The target was a plasmid stabilization protein from Pseudomonadota. Its binding site lay mainly on helices, where charged and hydrophobic side chains sat together.

Target sequence: MSYRLRPQAEADIEAIALYIAEDNPSAAKRWYDDIHHRCQRIEEMPGIGIARPEVRPELRSFAVGNYLILHRQIDEGTEIVRVVHDARQWEDLL

Starting nanobody: QVQLQESGGGLVQAGDSLRLSCAASGRVPRIKGMGWFRQAPGKEREFVAGILLALGITHYADFVKGRFTISRDNVKNTVYLQMNSLKPEDTAVYYCAASTRFFHPPIESRYDYWGQGTQVTVSS

Nothing was measured in a laboratory; all structures and outcomes were computed. Numbering ran sequentially along each chain, rather than by an antibody scheme. Each step made swaps in the binder's current lead, which carried forward unless replaced.

## Step 1

Consider p.Arg101Asn/p.Pro105Val/p.Arg110Met: predicted affinity fell below the starting design's. In CDR3, Arg110 had formed a salt bridge with target Glu10, while Arg101 and Pro105 only grazed the target. The variant could not be placed reliably, perhaps because neutral methionine could not sustain that bridge.

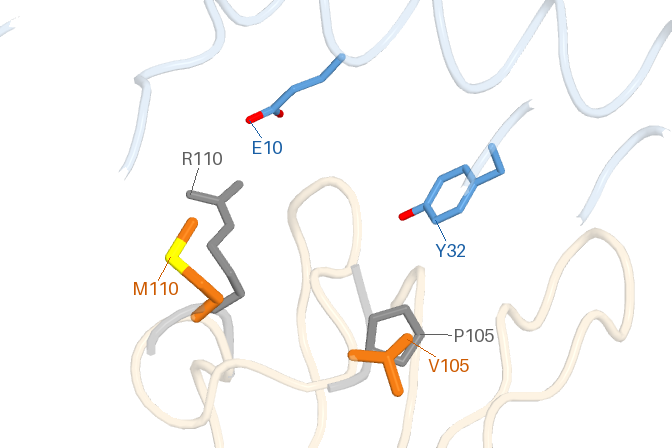
Swaps p.Arg110Met/p.Pro105Val overlaid on the earlier pose, with old side chains gray, new ones orange, and target Glu10 and Tyr32 blue. The close-ups each come from a single predicted structure, whose polar contacts are dashed; the text follows the consensus of the predictions, so the two can differ.

## Step 2

The combination p.Leu55Tyr/p.Ile57Thr/p.Arg101Ser was a predicted setback. In CDR2, Leu55 had rested on target Ala17 and Leu18, and Ile57 on target Lys29. No dependable pose emerged; bulkier tyrosine and more polar threonine may have spoiled this packing.

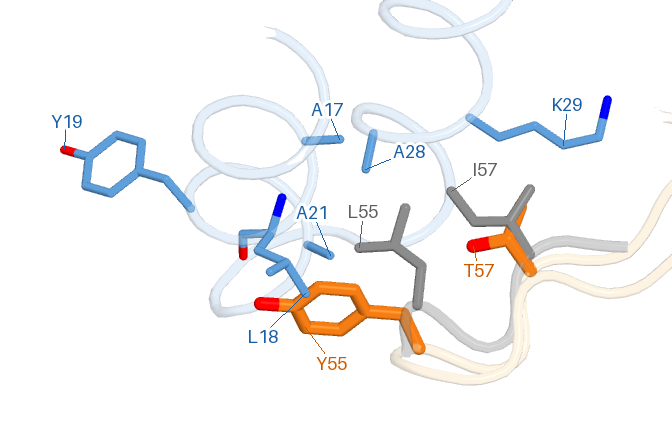
Swaps p.Leu55Tyr/p.Ile57Thr overlaid on the earlier pose near target Ala17, Leu18 and Lys29.

## Step 3

With p.Arg101Tyr/p.Phe103Met, modelled binding appeared greatly enhanced, and this variant became the current lead. Tyr101 packed against target Glu10, which arginine had only brushed. Phe103 had made a backbone hydrogen bond to target Tyr32; Met103 instead made one to Glu10 and nestled among target Leu5, Ile13, Tyr32, Ile35 and His36.

Binder Phe102 gained backbone bonds to target Glu10 and Tyr32 and contact with Ala17, although binder His104 stopped packing on target His36. Flexible methionine plausibly fitted this largely hydrophobic patch better than a rigid ring, but neither swap was tested alone.

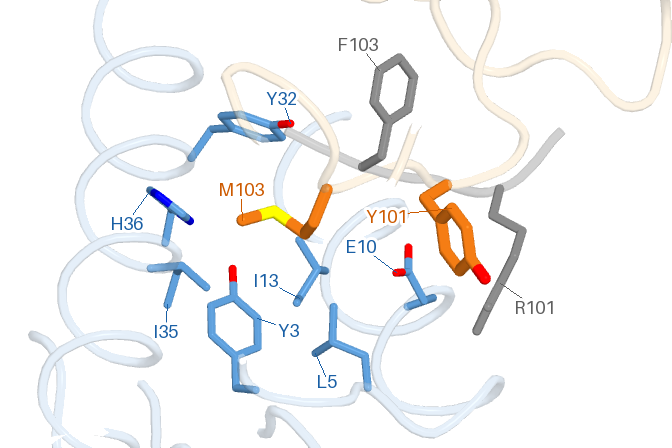
Swaps p.Phe103Met/p.Arg101Tyr with target Leu5, Glu10, Ile13, Tyr32, Ile35 and His36.

## Step 4

For p.Leu52Ile/p.Tyr101Arg/p.Met103Ser, predicted affinity dropped sharply, and the pose was uncertain. Leu52 had contacted target Tyr32, and Tyr101 target Glu10. Small, polar serine probably could not fill the space Met103 had occupied.

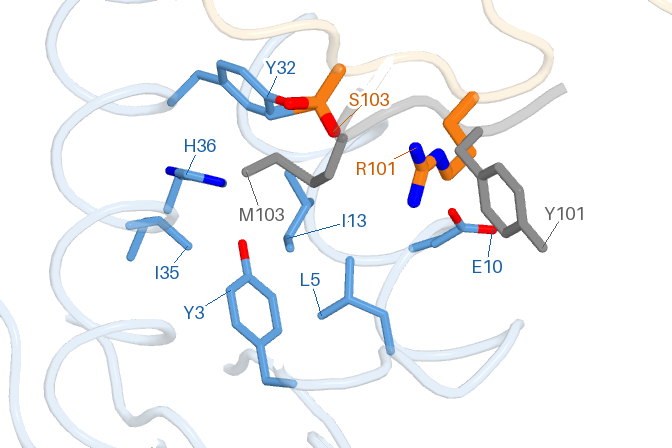
Swaps p.Met103Ser/p.Tyr101Arg with target Glu10, Ile13, Tyr32 and Ile35.

## Step 5

The set p.Leu52Thr/p.Leu55Val/p.Pro105Ile was a predicted improvement and became the current lead. Like their predecessors, Thr52 packed against target Tyr32, Val55 lay on target Ala17 and Leu18, and Ile105 hardly reached Tyr32. The unchanged contacts left the gain unexplained.

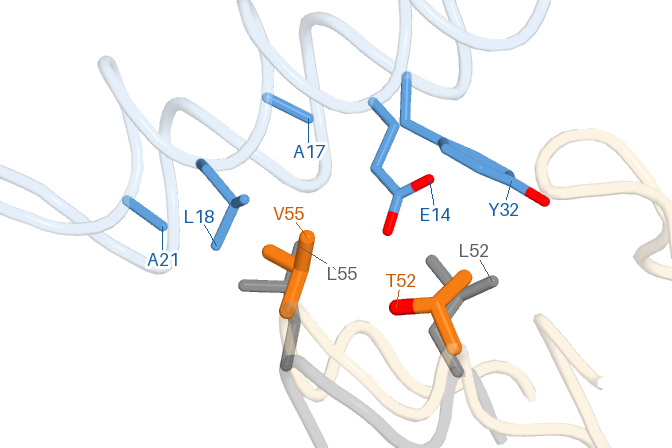
Swaps p.Leu55Val/p.Leu52Thr with target Ala17, Leu18 and Tyr32.

## Step 6

In the presence of p.Ile57Asp/p.Ile105Leu, computed binding was greatly diminished, with no reliable placement. Ile57 had covered target Ala28, Lys29 and Tyr32, whereas Ile105 was peripheral. Despite the nearby lysine's charge, aspartate probably suited this packing surface poorly.

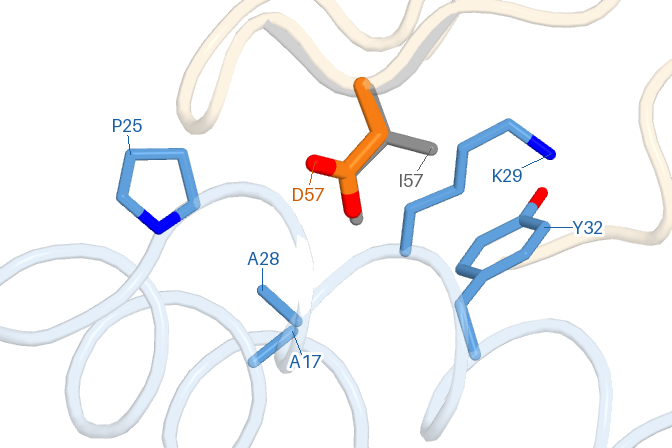
Swap p.Ile57Asp overlaid on the earlier pose near target Ala28, Lys29 and Tyr32.

## Step 7

Consider p.Phe102Ile/p.Ser109Val: predicted affinity was much lower, and the pose unresolved. Ser109 had lacked any steady contact, but Phe102 had spanned target Ile13, Glu14, Ala17 and Tyr32. Branched isoleucine, though hydrophobic, may have been unable to replace that broad, flat ring.

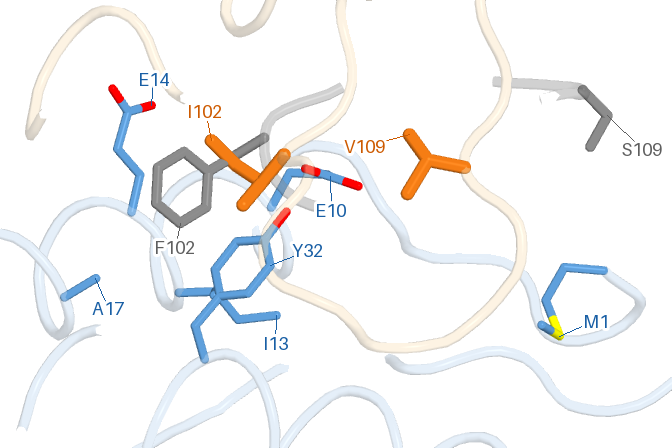
Swaps p.Phe102Ile/p.Ser109Val overlaid on the earlier pose near target Ile13, Glu14, Ala17 and Tyr32.

## Step 8

The trio p.Val55Tyr/p.Tyr101Phe/p.Phe102His was predicted to be a major setback and gave no trustworthy pose. It added bulk beside target Ala17 and Leu18, removed a hydroxyl near target Glu10, and put a smaller, polar ring near target Ile13. Any of these could have contributed.

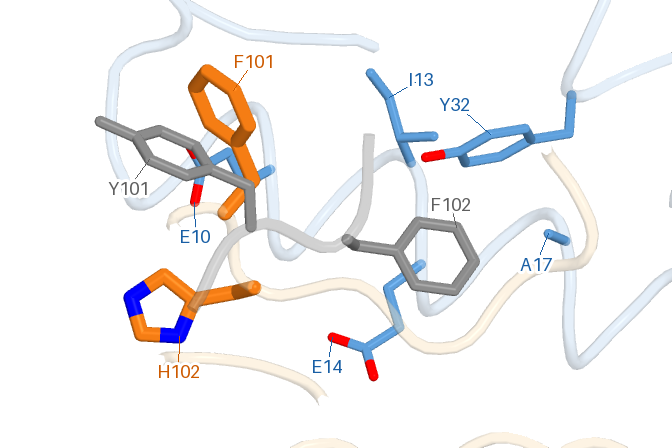
Swaps p.Phe102His/p.Tyr101Phe with target Glu10, Ile13, Ala17 and Tyr32.

## Step 9

With p.Lys32Tyr/p.Arg110Tyr, modelled binding appeared far weaker, and placement was uncertain. Binder Lys32, in CDR1, had formed a salt bridge with target Glu14. Arg110, in this lead, had packed against target Tyr3 and hydrogen-bonded to its backbone. Removing two positive charges beside an acidic surface was a plausible cause.

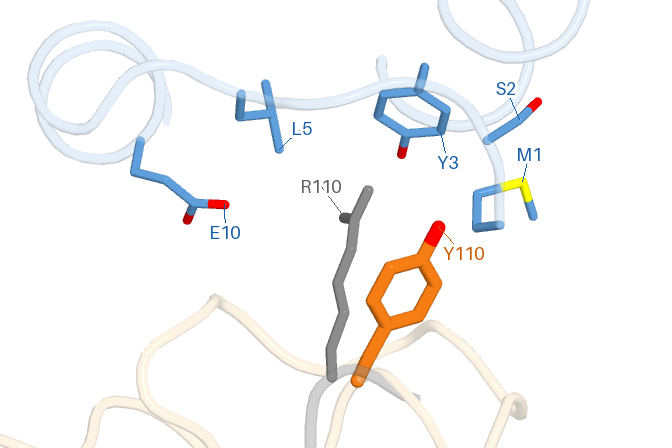
Swap p.Arg110Tyr overlaid on the earlier pose near target Tyr3 and Glu10.

## Step 10

For p.Tyr101Gln/p.Phe102Leu/p.Ser109Asp, predicted affinity fell steeply, without a credible pose. Two aromatic rings that had lain along the target helix from Glu10 to Ala17 were removed, and the smaller replacements presumably covered it less well.

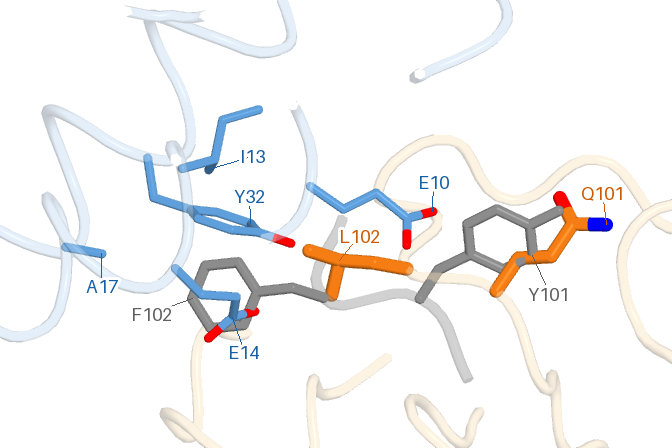
Swaps p.Phe102Leu/p.Tyr101Gln with target Glu10, Ile13, Glu14 and Ala17.

## Step 11

The combination p.Ile57Phe/p.Tyr101Arg/p.Met103Ser was a large predicted setback. Phe57 kept isoleucine's contacts and added target Ala17, but Arg101 only skimmed target Glu10. Ser103 hydrogen-bonded to target His36, giving up methionine's packing and backbone bond.

Binder His104 lost its backbone bond to target Tyr32 and engaged target Tyr3 and Leu5, while binder Thr52 and Ile107 lost contact with target Tyr32 and His36, respectively. As in step 4, the swaps at 101 and 103 seemed the likeliest cause.

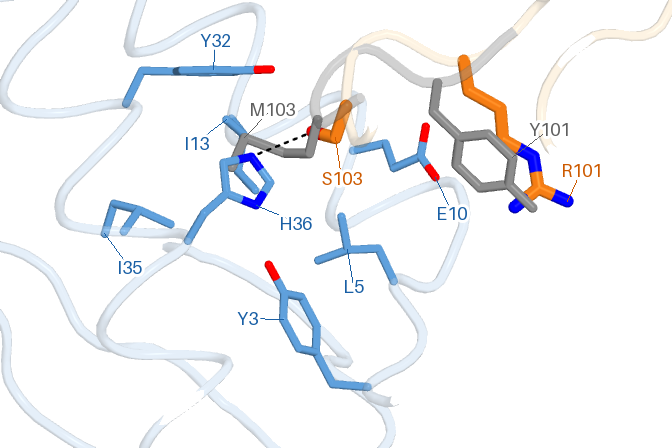
Swaps p.Met103Ser/p.Tyr101Arg with target Leu5, Glu10, Tyr32 and His36.

## Step 12

In the presence of p.Ile57Phe/p.His104Leu/p.Ser109Glu, computed binding was enhanced, making this the current lead. Phe57 covered target Ala28, Lys29 and Tyr32, as isoleucine had. Leu104 retained the backbone bond to Tyr32, which needed no particular side chain, and Glu109, like serine, made no lasting contact.

Binder Ile105 now packed against target Tyr3 and His36, while binder Ile107 left His36. Arg110 exchanged its contacts with target Tyr3 for a salt bridge to Glu10. This rearrangement may have helped, but no single swap could be credited.

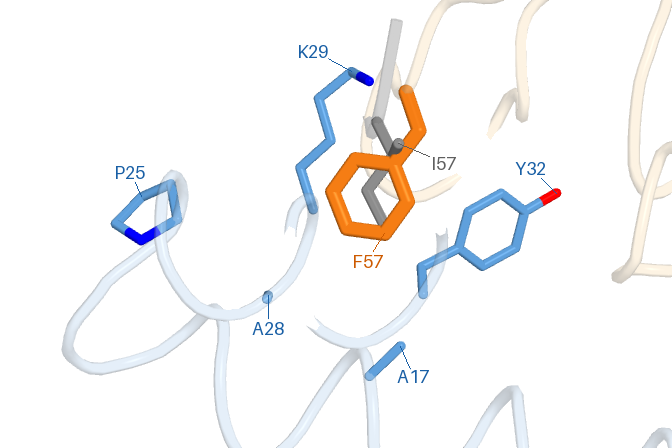
Swap p.Ile57Phe with target Ala28, Lys29 and Tyr32.

## Step 13

Consider p.Lys32Arg/p.Ile107Leu: predicted affinity was lowered. Arg32 kept the salt bridge to target Glu14 but not lysine's packing against it, and position 107 remained at the fringe, near target Ser2. Binder Phe57 gained target Ala17, while Arg110 traded its bridge to target Glu10 for a bond to the Tyr3 backbone. Preserving charge alone seemed insufficient.

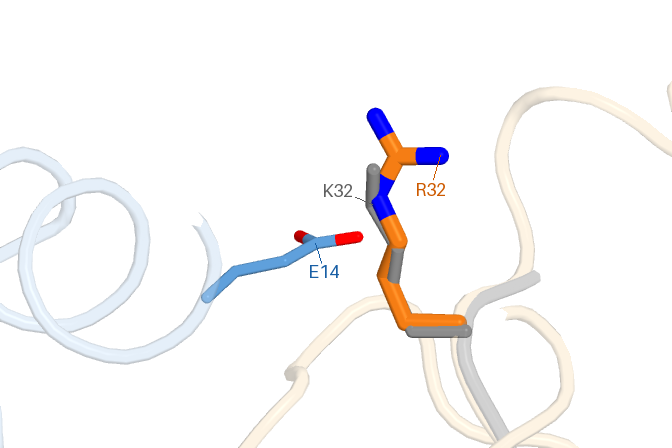
Swap p.Lys32Arg with target Glu14.

## Step 14

The pair p.Phe102Tyr/p.Arg110Asp was predicted to be a severe setback, with no reliable pose. Aspartate replaced the salt-bridge partner of target Glu10 with a like charge, probably repelling it. Tyrosine's added hydroxyl may also have fitted poorly around target Ile13 and Ala17.

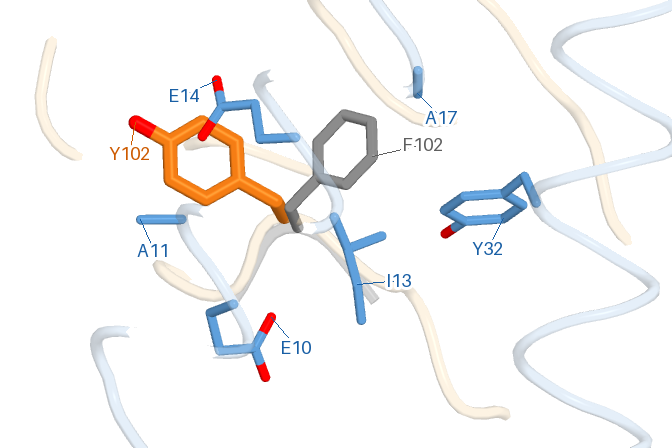
Swap p.Phe102Tyr overlaid on the earlier pose near target Ile13, Ala17 and Tyr32.

## Step 15

With p.Lys32Gly/p.Ala54Ser/p.Phe102Tyr, modelled binding appeared greatly diminished, and the pose was doubtful. Ala54 had only brushed target Leu18, but glycine removed the side chain that paired with target Glu14. That loss again obscured any effect of Tyr102.

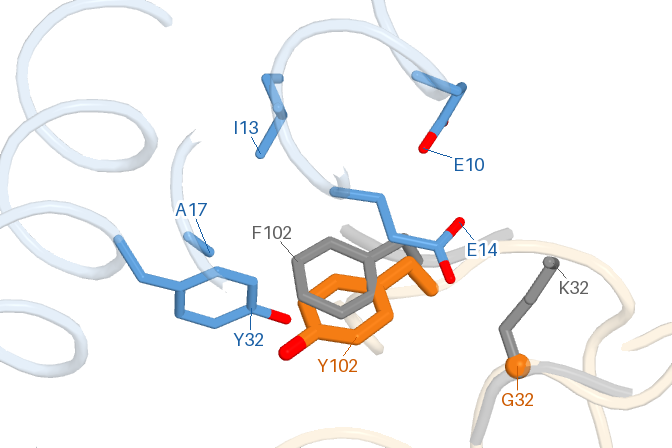
Swaps p.Phe102Tyr/p.Lys32Gly overlaid on the earlier pose near target Ile13, Glu14 and Tyr32.

## Step 16

For p.Thr58Pro/p.Phe102Asn/p.Ile105Leu, predicted affinity was far lower, with no convincing placement. Thr58 had made a backbone hydrogen bond with target Lys29, which proline, lacking an amide hydrogen, could have disrupted. Asparagine removed the ring at 102, and leucine reshaped the side chain that had met target Tyr3 and His36.

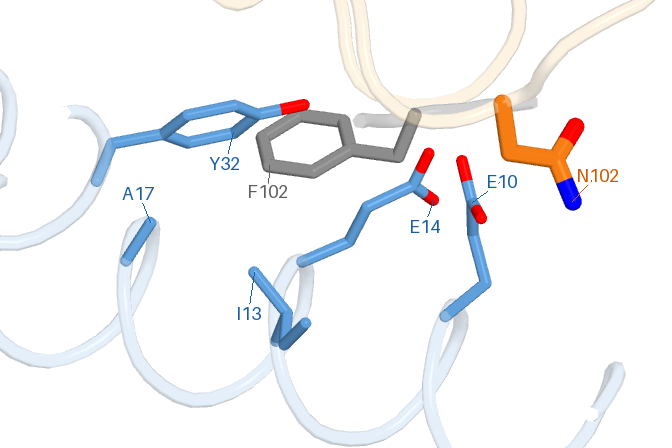
Swap p.Phe102Asn with target Ile13, Glu14, Ala17 and Tyr32.

## Step 17

The pair p.Lys32Asp/p.Phe102Leu was a large predicted setback and left the pose uncertain. Lys32 and Phe102 had both contacted target Glu14. Aspartate probably repelled it, while leucine offered less packing surface.

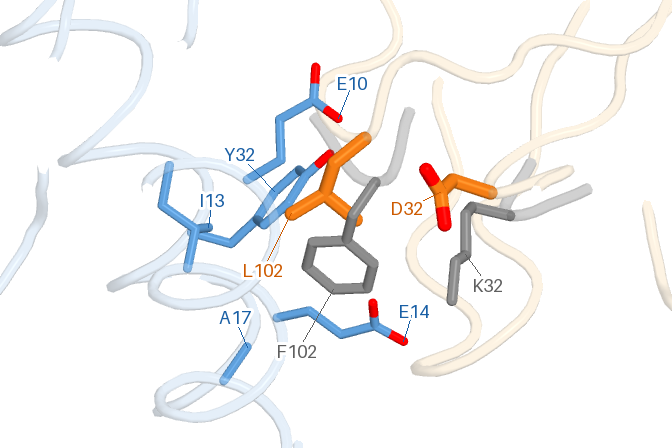
Swaps p.Phe102Leu/p.Lys32Asp with target Ile13, Glu14 and Ala17.

## Step 18

In the presence of p.Tyr101Asn/p.Phe102Asn, computed binding was much diminished, and no dependable pose was found. Two small amides presumably could not reproduce the rings' packing against target Glu10, Ile13, Glu14, Ala17 and Tyr32.

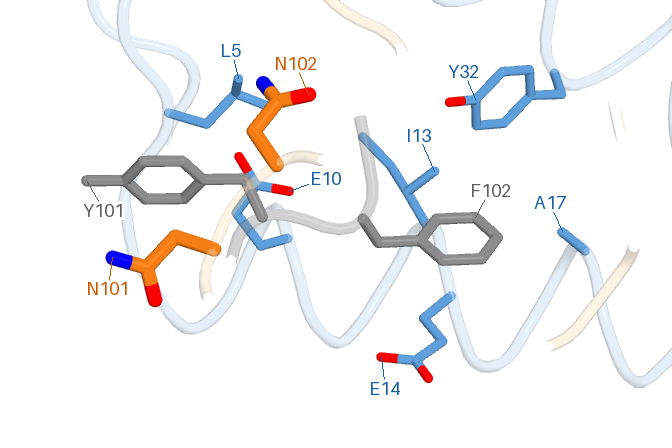
Swaps p.Phe102Asn/p.Tyr101Asn overlaid on the earlier pose near target Glu10, Ile13 and Tyr32.

## Final design and target preferences

The best design came from step 12 and carried the swaps of steps 3, 5 and 12. It was predicted to bind far better than the starting nanobody, with a confidently modelled interface.

Final sequence: QVQLQESGGGLVQAGDSLRLSCAASGRVPRIKGMGWFRQAPGKEREFVAGITLAVGFTHYADFVKGRFTISRDNVKNTVYLQMNSLKPEDTAVYYCAASTYFMLIPIEERYDYWGQGTQVTVSS

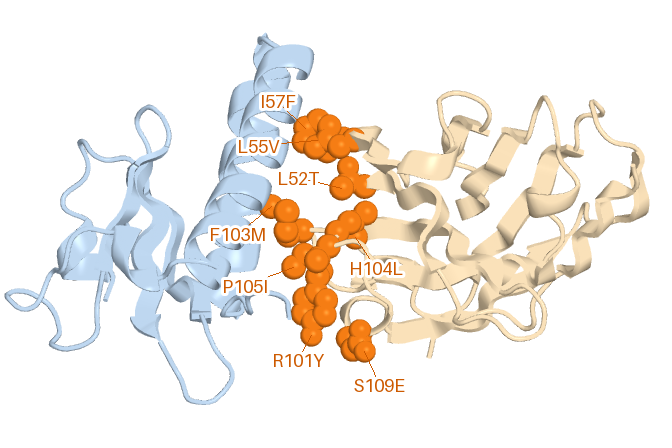
The whole final complex, with the target pale blue, the binder pale orange, and side chains differing from the start as orange spheres.

The predictions favored a CDR3 core with tyrosine at 101 against target Glu10, phenylalanine at 102 across target Ile13, Glu14, Ala17 and Tyr32, and flexible, hydrophobic methionine at 103 among target Ile13, Tyr32, Ile35 and His36. Backbone hydrogen bonds tied binder residues 102–104 to target Glu10 and Tyr32, and binder Ile105 added packing on target Tyr3 and His36.

Around this core, they favored positive binder residues: Lys32 facing target Glu14, and Arg110 facing target Glu10. In CDR2, they favored compact Thr52 and Val55 against target Tyr32 and Leu18, respectively, a hydrophobic residue at 57 over target Ala28, Lys29 and Tyr32, and an intact backbone bond from Thr58 to target Lys29.

They disfavored replacing Phe102, serine at 103, tyrosine at 55, small polar or acidic residues at 57, and losing either positive charge. Because every step combined swaps, these preferences remained inferences rather than isolated effects.